Nanobody design against a cystatin domain-containing protein from Acrobeloides nanus

Target sequence: MNKRLYALFLFSVFCWYNIFVSGQCSLPGGICNQDPNSTEFQNVLKLALDEFNTKEQKNCDCLYETISVSNVSSQVVAGLLWRFEAVVAPNCDKGVQPQAYNFTVWIKVNGEAPEITWTPA

Starting nanobody, numbered sequentially along the chain: QVQLVESGGGSVQAGGSLRLSCAASGVIDSLRHMGWFRQAPGKQREFVAAIKVKGGRIYYADSVKGRFTITRDNAKNTMYLQMDSLKPEDTAVYYCNADRKDPGDYQLQYWGQGTQVTVSS

A model of the two together, with the target as the first chain:
Amino acid sequence: MNKRLYALFLFSVFCWYNIFVSGQCSLPGGICNQDPNSTEFQNVLKLALDEFNTKEQKNCDCLYETISVSNVSSQVVAGLLWRFEAVVAPNCDKGVQPQAYNFTVWIKVNGEAPEITWTPA
Amino acid sequence: QVQLVESGGGSVQAGGSLRLSCAASGVIDSLRHMGWFRQAPGKQREFVAAIKVKGGRIYYADSVKGRFTITRDNAKNTMYLQMDSLKPEDTAVYYCNADRKDPGDYQLQYWGQGTQVTVSS
């Protein structure tokens, strides 16, 4: 029996086991921190901000914009569930203070429209 | 890429003053906002102040309004936070933040490393 071949086989099995156990992201339902500047998240942010403006901006030309985005995570749950915090303010002088919101964007597996919600942080 | 470097943190007695600086470098032509956030131990990061690069519109959190002043030197691409009448509850790590818009309508976020501010009774 070739000792080198036997060692490579055991090493391969051990590496697969460590991959499955070492990170929450690799497990169903695990929560993964995400880079706010990634293409994947930036597309999610665009959807969330568009929905926020549709629902919250009713009677002026003053769209809300993000001041900052932080605490971005994703979770695999019958699709992909994104969570993040964003500080938003209107882009006009309405005396409105910047406000932090916790956003949730659920991208579903079955082709339904994303579910987008927010609550004051 | 945008790099942000904070300076000016330190320790001061209540009622004292500190001035924080944040120098921006890199791809800075499309910066939209620069701002300050803070995080006290065991608390979530909170908004302090921001300045819109174009037009210079300024935002303050209610807790600092009248005591803190944000300014920006366009020639140096440096933002400042003058903190007067400091209180023990102002003790936190202060972070510089900036965002920029790239040609793809993405709103890219950048954070500095943080600078400690300690206000003793």

All structures and binding outcomes here are computed predictions, with no affinity measurements behind them.

Round 1. A50R sharply reduced predicted binding. In the binder's CDR2, Ala50 had only grazed Ile67, on a strand of the target. The arginine variant had no reliable pose, perhaps because a long, charged side chain fitted poorly beside that hydrophobic residue. The starting design remained the incumbent.

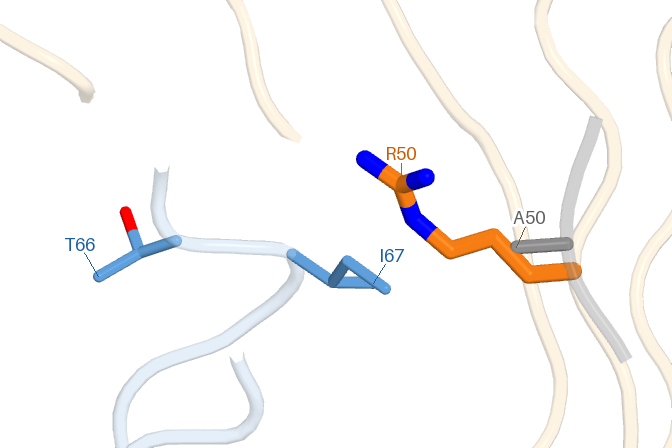
A50R near target Thr66 and Ile67, with the old side chain gray, the new one orange and target residues blue. In every panel, a dashed line is a polar contact in that particular model; the discussion ignores those that don't recur across predictions.

Round 2. Y59R+Q109E was predicted to be very harmful and was discarded. Tyr59 in CDR2 had rested against target Ile67, Ala89 and Pro98. Gln109 in CDR3 had packed on target Ser68 and Val69 and hydrogen-bonded to Asn37 and the Val69 backbone. Both sites gained a charge, and with no dependable pose, neither mutation could be singled out.

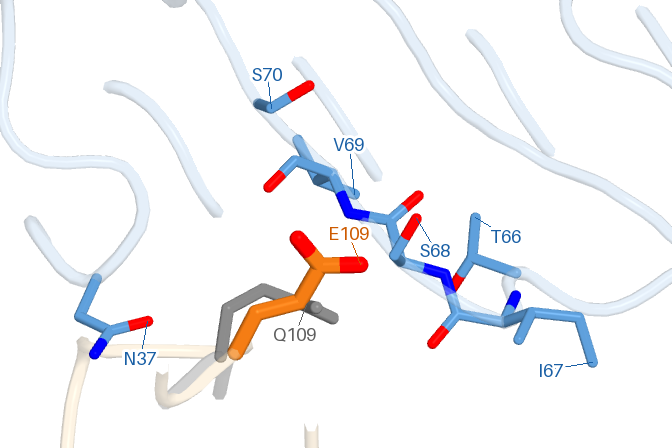
Q109E, overlaid on the earlier design's pose, near target Asn37, Ser68 and Val69.

Round 3. Q107Y left predicted binding essentially unchanged, so the incumbent stayed. This CDR3 residue kept its backbone hydrogen bond to Gln42 in the target's helix but lost the bond to Thr66. Binder Arg32 gained a bond to Thr66, which may have compensated.

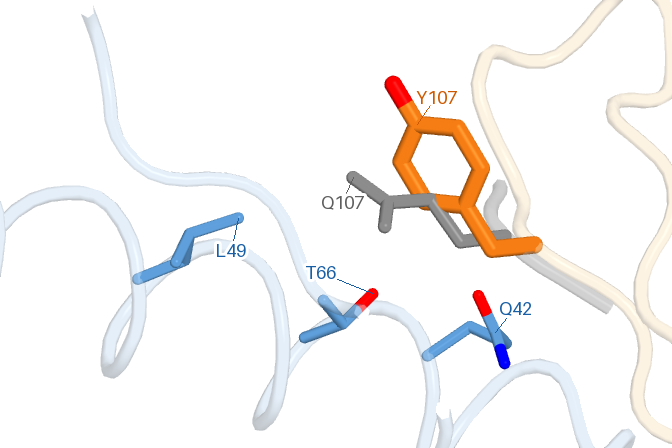
Q107Y with target Gln42, Leu49 and Thr66.

Round 4. Y59P increased predicted affinity and became the incumbent. Where tyrosine had reached target Ile67, Ala89 and Pro98, proline lay along the loop of Gly95, Val96, Gln97 and Pro98. Binder Ile58 now also packed on Pro98, and the Arg57 backbone bonded to target Asp93, though Arg57 left Cys92. Binder Lys52 exchanged its salt bridge with target Glu65 for a hydrogen bond to the Asn91 backbone. The compact, rigid ring probably let CDR2 settle closer to this loop.

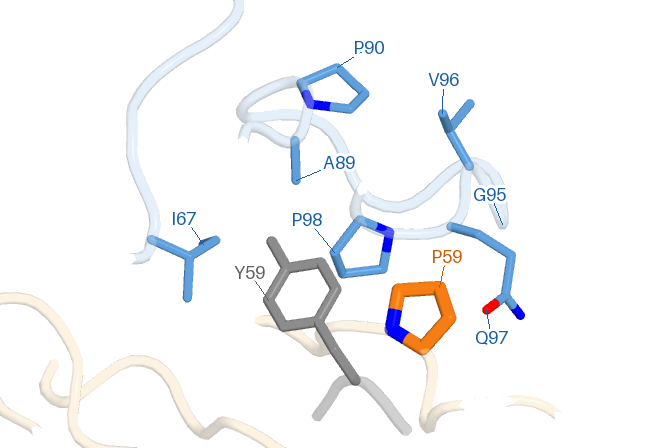
Y59P with target Ile67, Ala89 and the loop from Gly95 to Pro98.

Round 5. D99Y+Q109E reduced predicted binding and was dropped. In CDR3, Tyr99 only brushed target Thr66, as aspartate had, and Glu109 kept the glutamine's contacts with Asn37, Ser68 and Val69. Binder Arg57 lost its bond to target Asp93, but new polar contacts formed with the strand, including a salt bridge from binder Lys101 to Glu65. These changes did not readily explain the decline.

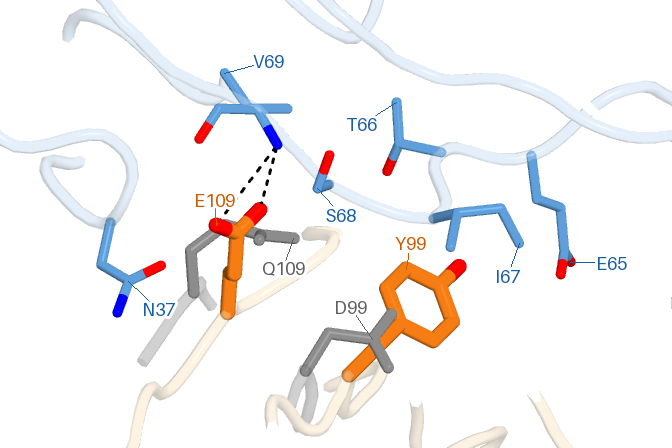
D99Y+Q109E beside target Asn37 and the strand from Glu65 to Val69.

Round 6. Q107E was predicted to be harmless but offered no gain, and was set aside. Glutamate, nearly identical in shape to glutamine, preserved the hydrogen bonds to target Gln42 and Thr66. The bond between binder Arg57 and target Asp93 disappeared without evident cost.

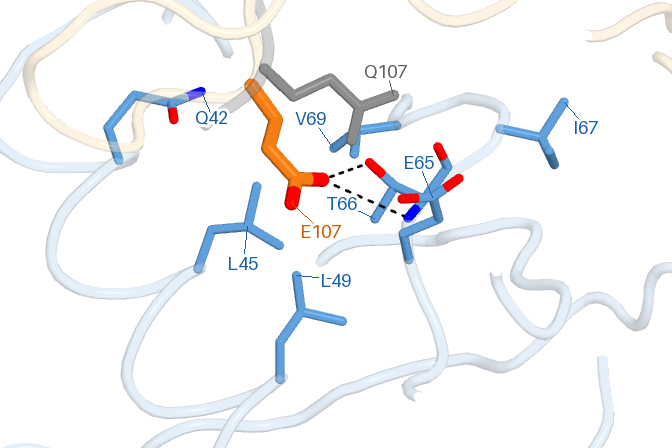
Q107E with target Gln42, Glu65 and Thr66.

Round 7. With R32T, predicted affinity decreased, and arginine was retained. Arg32 in CDR1 had formed a salt bridge with target Glu65, whereas the short, neutral threonine made no lasting contact. Binder Arg57 traded its backbone bond to target Asp93 for a salt bridge, which apparently did not make up the loss.

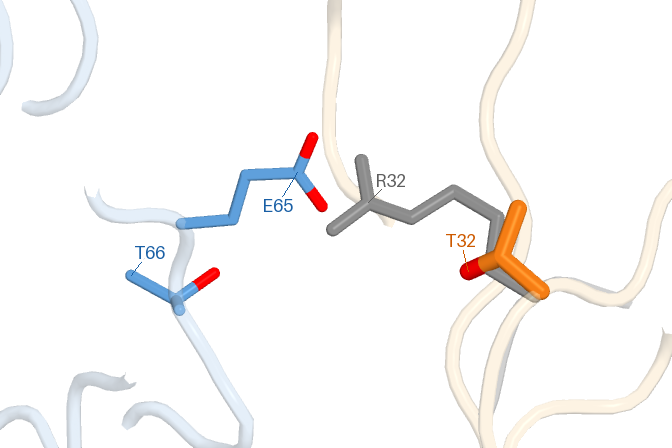
R32T near target Glu65 and Thr66.

Round 8. K52Q+L108V greatly reduced predicted binding and was rejected. Lys52 in CDR2 had bonded to the backbone of target Asn91, and Leu108 in CDR3 had packed on Asn37 and Gln42. The variant could not be placed with confidence. Losing a positive charge near an acidic part of the target, shortening the leucine, or both could have been responsible.

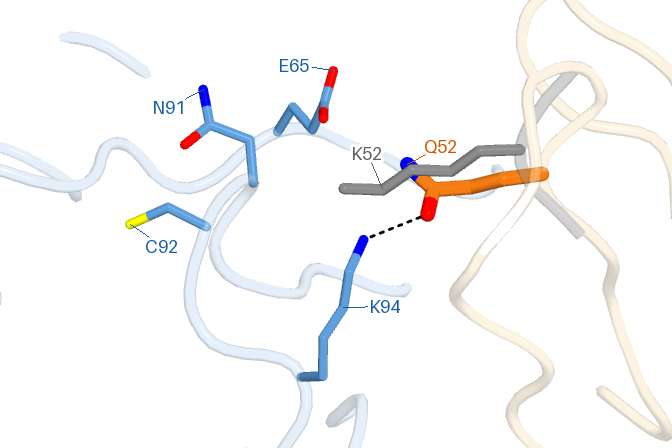
K52Q near target Glu65, Asn91 and Cys92.

Round 9. A50W+N97H was predicted to be harmful, and the incumbent stood. Trp50 packed on target Ile67, which alanine had hardly reached. In CDR3, His97 packed on target Ser68, where asparagine had only skimmed Ile67 and Ser68. However, binder His33, Phe37 and Ile58 lost their packing on target Ile67, Val87 and Pro98, respectively. The larger rings may have displaced existing contacts, though their separate effects were unknown.

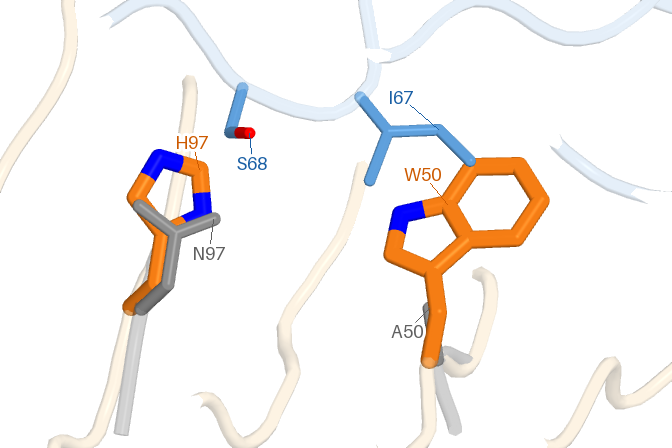
A50W+N97H with target Ile67 and Ser68.

Round 10. Predicted binding was reduced by G56N, which was not kept. Gly56 in CDR2 had lightly touched target Asp93, and asparagine found no stable partner. Binder Lys52 regained its salt bridge with target Glu65, and Arg57 moved its bonding from Asp93 to the Pro90 and Cys92 backbones. Meanwhile, binder His33 and Ile58 came away from target Ile67 and Pro98. Glycine may have allowed a turn that positioned CDR2 well.

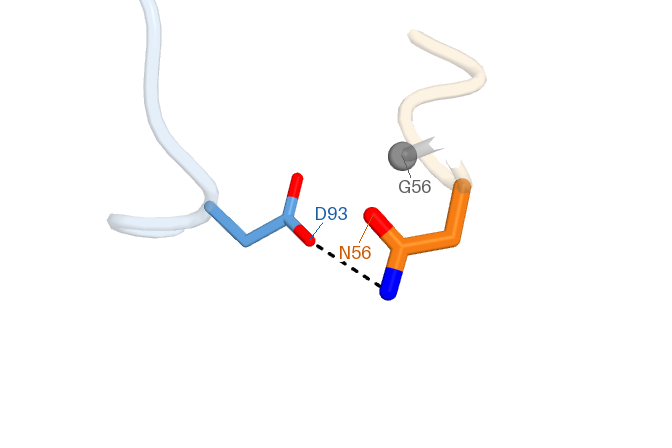
G56N near target Asp93.

Round 11. R57L+G104D made no appreciable difference to predicted affinity, leaving the incumbent in place. Leu57 in CDR2 still bonded to target Asp93, and Asp104 in CDR3 to target Lys46, although binder Lys52 lost its bond to Asn91. Both mutated residues made their bonds through the backbone, which probably explained the tolerance for such different side chains.

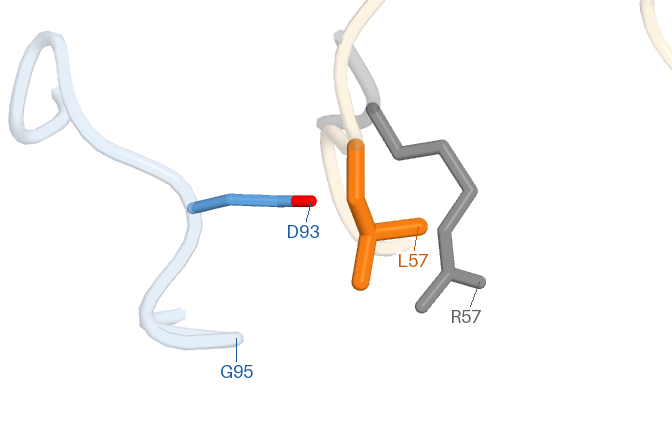
R57L near target Asp93 and Gly95.

Round 12. D99L+Q107E improved predicted binding and became the incumbent. Leu99 lightly touched target Ile67 as well as Thr66, while Glu107 kept its bonds to Gln42 and Thr66 despite lying near the similarly charged Glu65. Binder His33 and Asn97 gained hydrogen bonds to the target's Ile67 backbone, while binder Phe37 and Arg57 lost contacts with Val87 and Asp93. Since Q107E alone had been neutral, D99L was the likelier contributor, perhaps by replacing a charge with a modestly sized nonpolar group near Ile67.

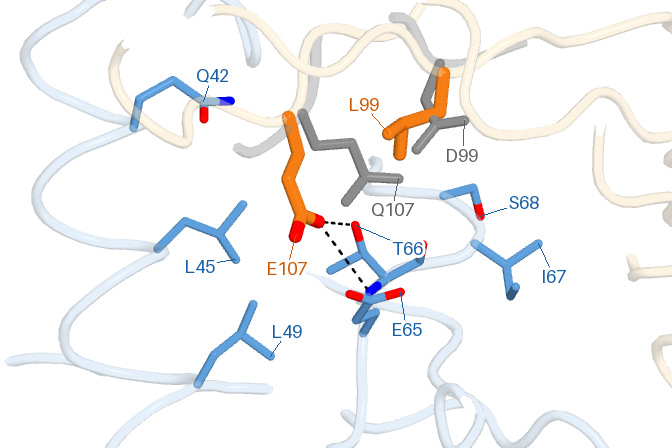
D99L+Q107E with target Gln42, Glu65, Thr66 and Ile67.

Round 13. The reversion P59Y decreased predicted affinity, so proline stayed. Tyrosine returned to target Ile67, Ala89 and Pro98, giving up Gly95, Val96 and Gln97. Binder Lys52 switched back from target Asn91 to Glu65, and binder Ile58 and Phe37 lost their packing on Pro98 and Ile67. This largely mirrored round 4, suggesting that a close fit to the loop outweighed the recovered salt bridge.

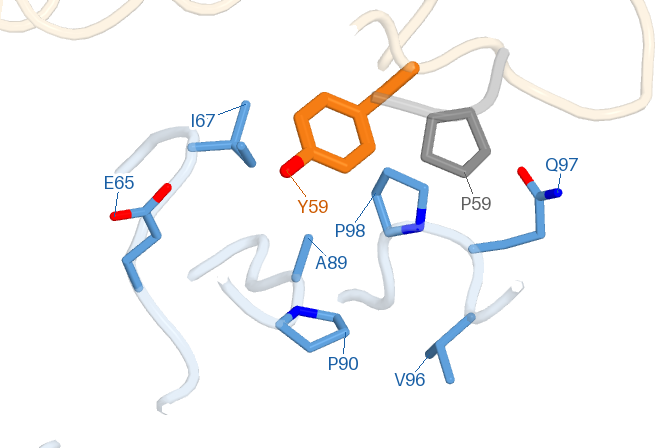
P59Y with target Ile67, Ala89, Val96, Gln97 and Pro98.

Round 14. L99I was predicted to be helpful and was adopted as the incumbent. Leucine had made only glancing contact with the target strand, but isoleucine packed against Ile67, although binder Gln109 lost its packing on Ser68. The two side chains are equal in size, so branching nearer the backbone probably gave the better fit.

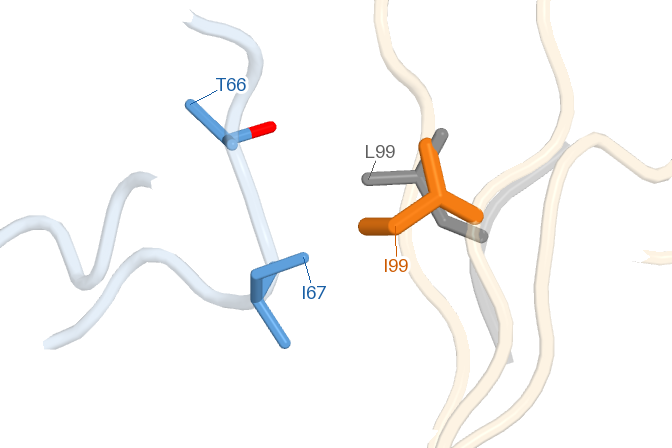
L99I with target Thr66 and Ile67.

Round 15. P59Y+N97Q reduced predicted binding and was not carried forward. Binder Gln97 kept the asparagine's bond to the target's Ile67 backbone. Tyr59 again packed on target Ile67, Ala89 and Pro98, adding a bond to the Pro90 backbone, and binder Lys52 returned from Asn91 to Glu65. Binder Ile58 and Tyr60 lost their contacts with target Pro98 and Gln97. Given round 13, tyrosine was the likelier cause, though N97Q was not tested alone.

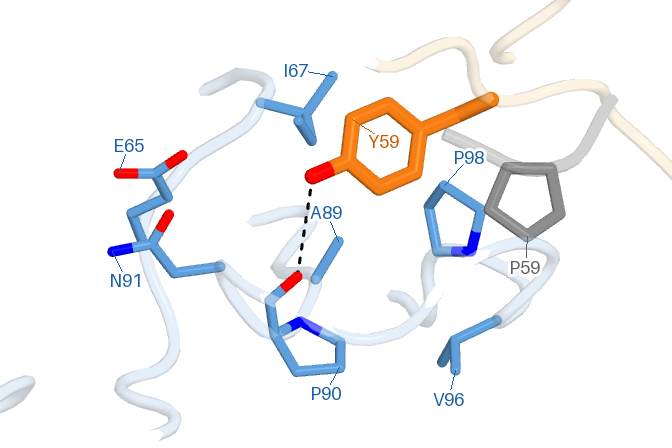
P59Y with target Ile67, Ala89, Pro90 and Pro98.

The best design came from round 14 and carried Y59P+D99I+Q107E relative to the start. Its predicted binding was greatly improved, and its interface was modelled with moderate confidence.

Final sequence: QVQLVESGGGSVQAGGSLRLSCAASGVIDSLRHMGWFRQAPGKQREFVAAIKVKGGRIPYADSVKGRFTITRDNAKNTMYLQMDSLKPEDTAVYYCNAIRKDPGDYELQYWGQGTQVTVSS

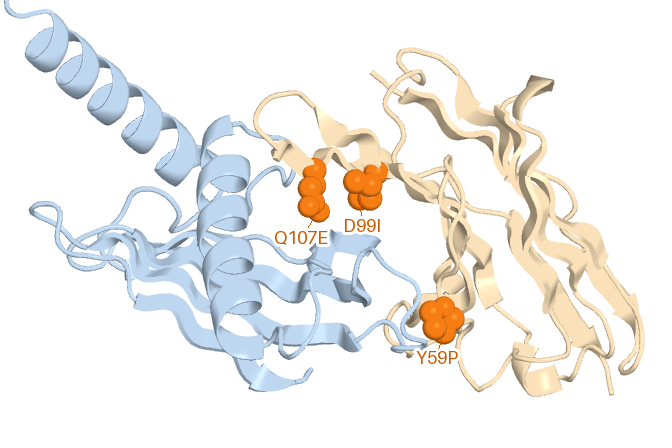
The final complex, with the target pale blue, the binder pale orange and the side chains changed by Y59P+D99I+Q107E as orange spheres.

The predictions favored a binder that surrounded target Ile67 with well-fitted packing, here from binder His33, Phe37, Phe47 and Ile99, while binder Asn97 bonded to its backbone. At position 99, a branched aliphatic side chain did best. The target loop from Gly95 to Pro98 preferred compact proline to tyrosine at binder position 59, supported by Ile58 and a glycine at 56. Target Glu65 called for a long, positive side chain at binder position 32, with Lys101 also pairing with it.

Along the target's helix and nearby Asn37, binder Tyr106, Leu108 and Gln109 supplied packing and hydrogen bonds, though none was tested alone. Binder positions 57, 104 and 107 tolerated the substitutions tried. The predictions argued against arginine at 50, shortening Arg32, replacing Gly56 with asparagine and restoring Tyr59. Arg59, Glu109, Tyr99, Gln52, Val108, Trp50, His97 and Gln97 in the binder appeared only in unfavorable pairs, so their individual costs remained uncertain.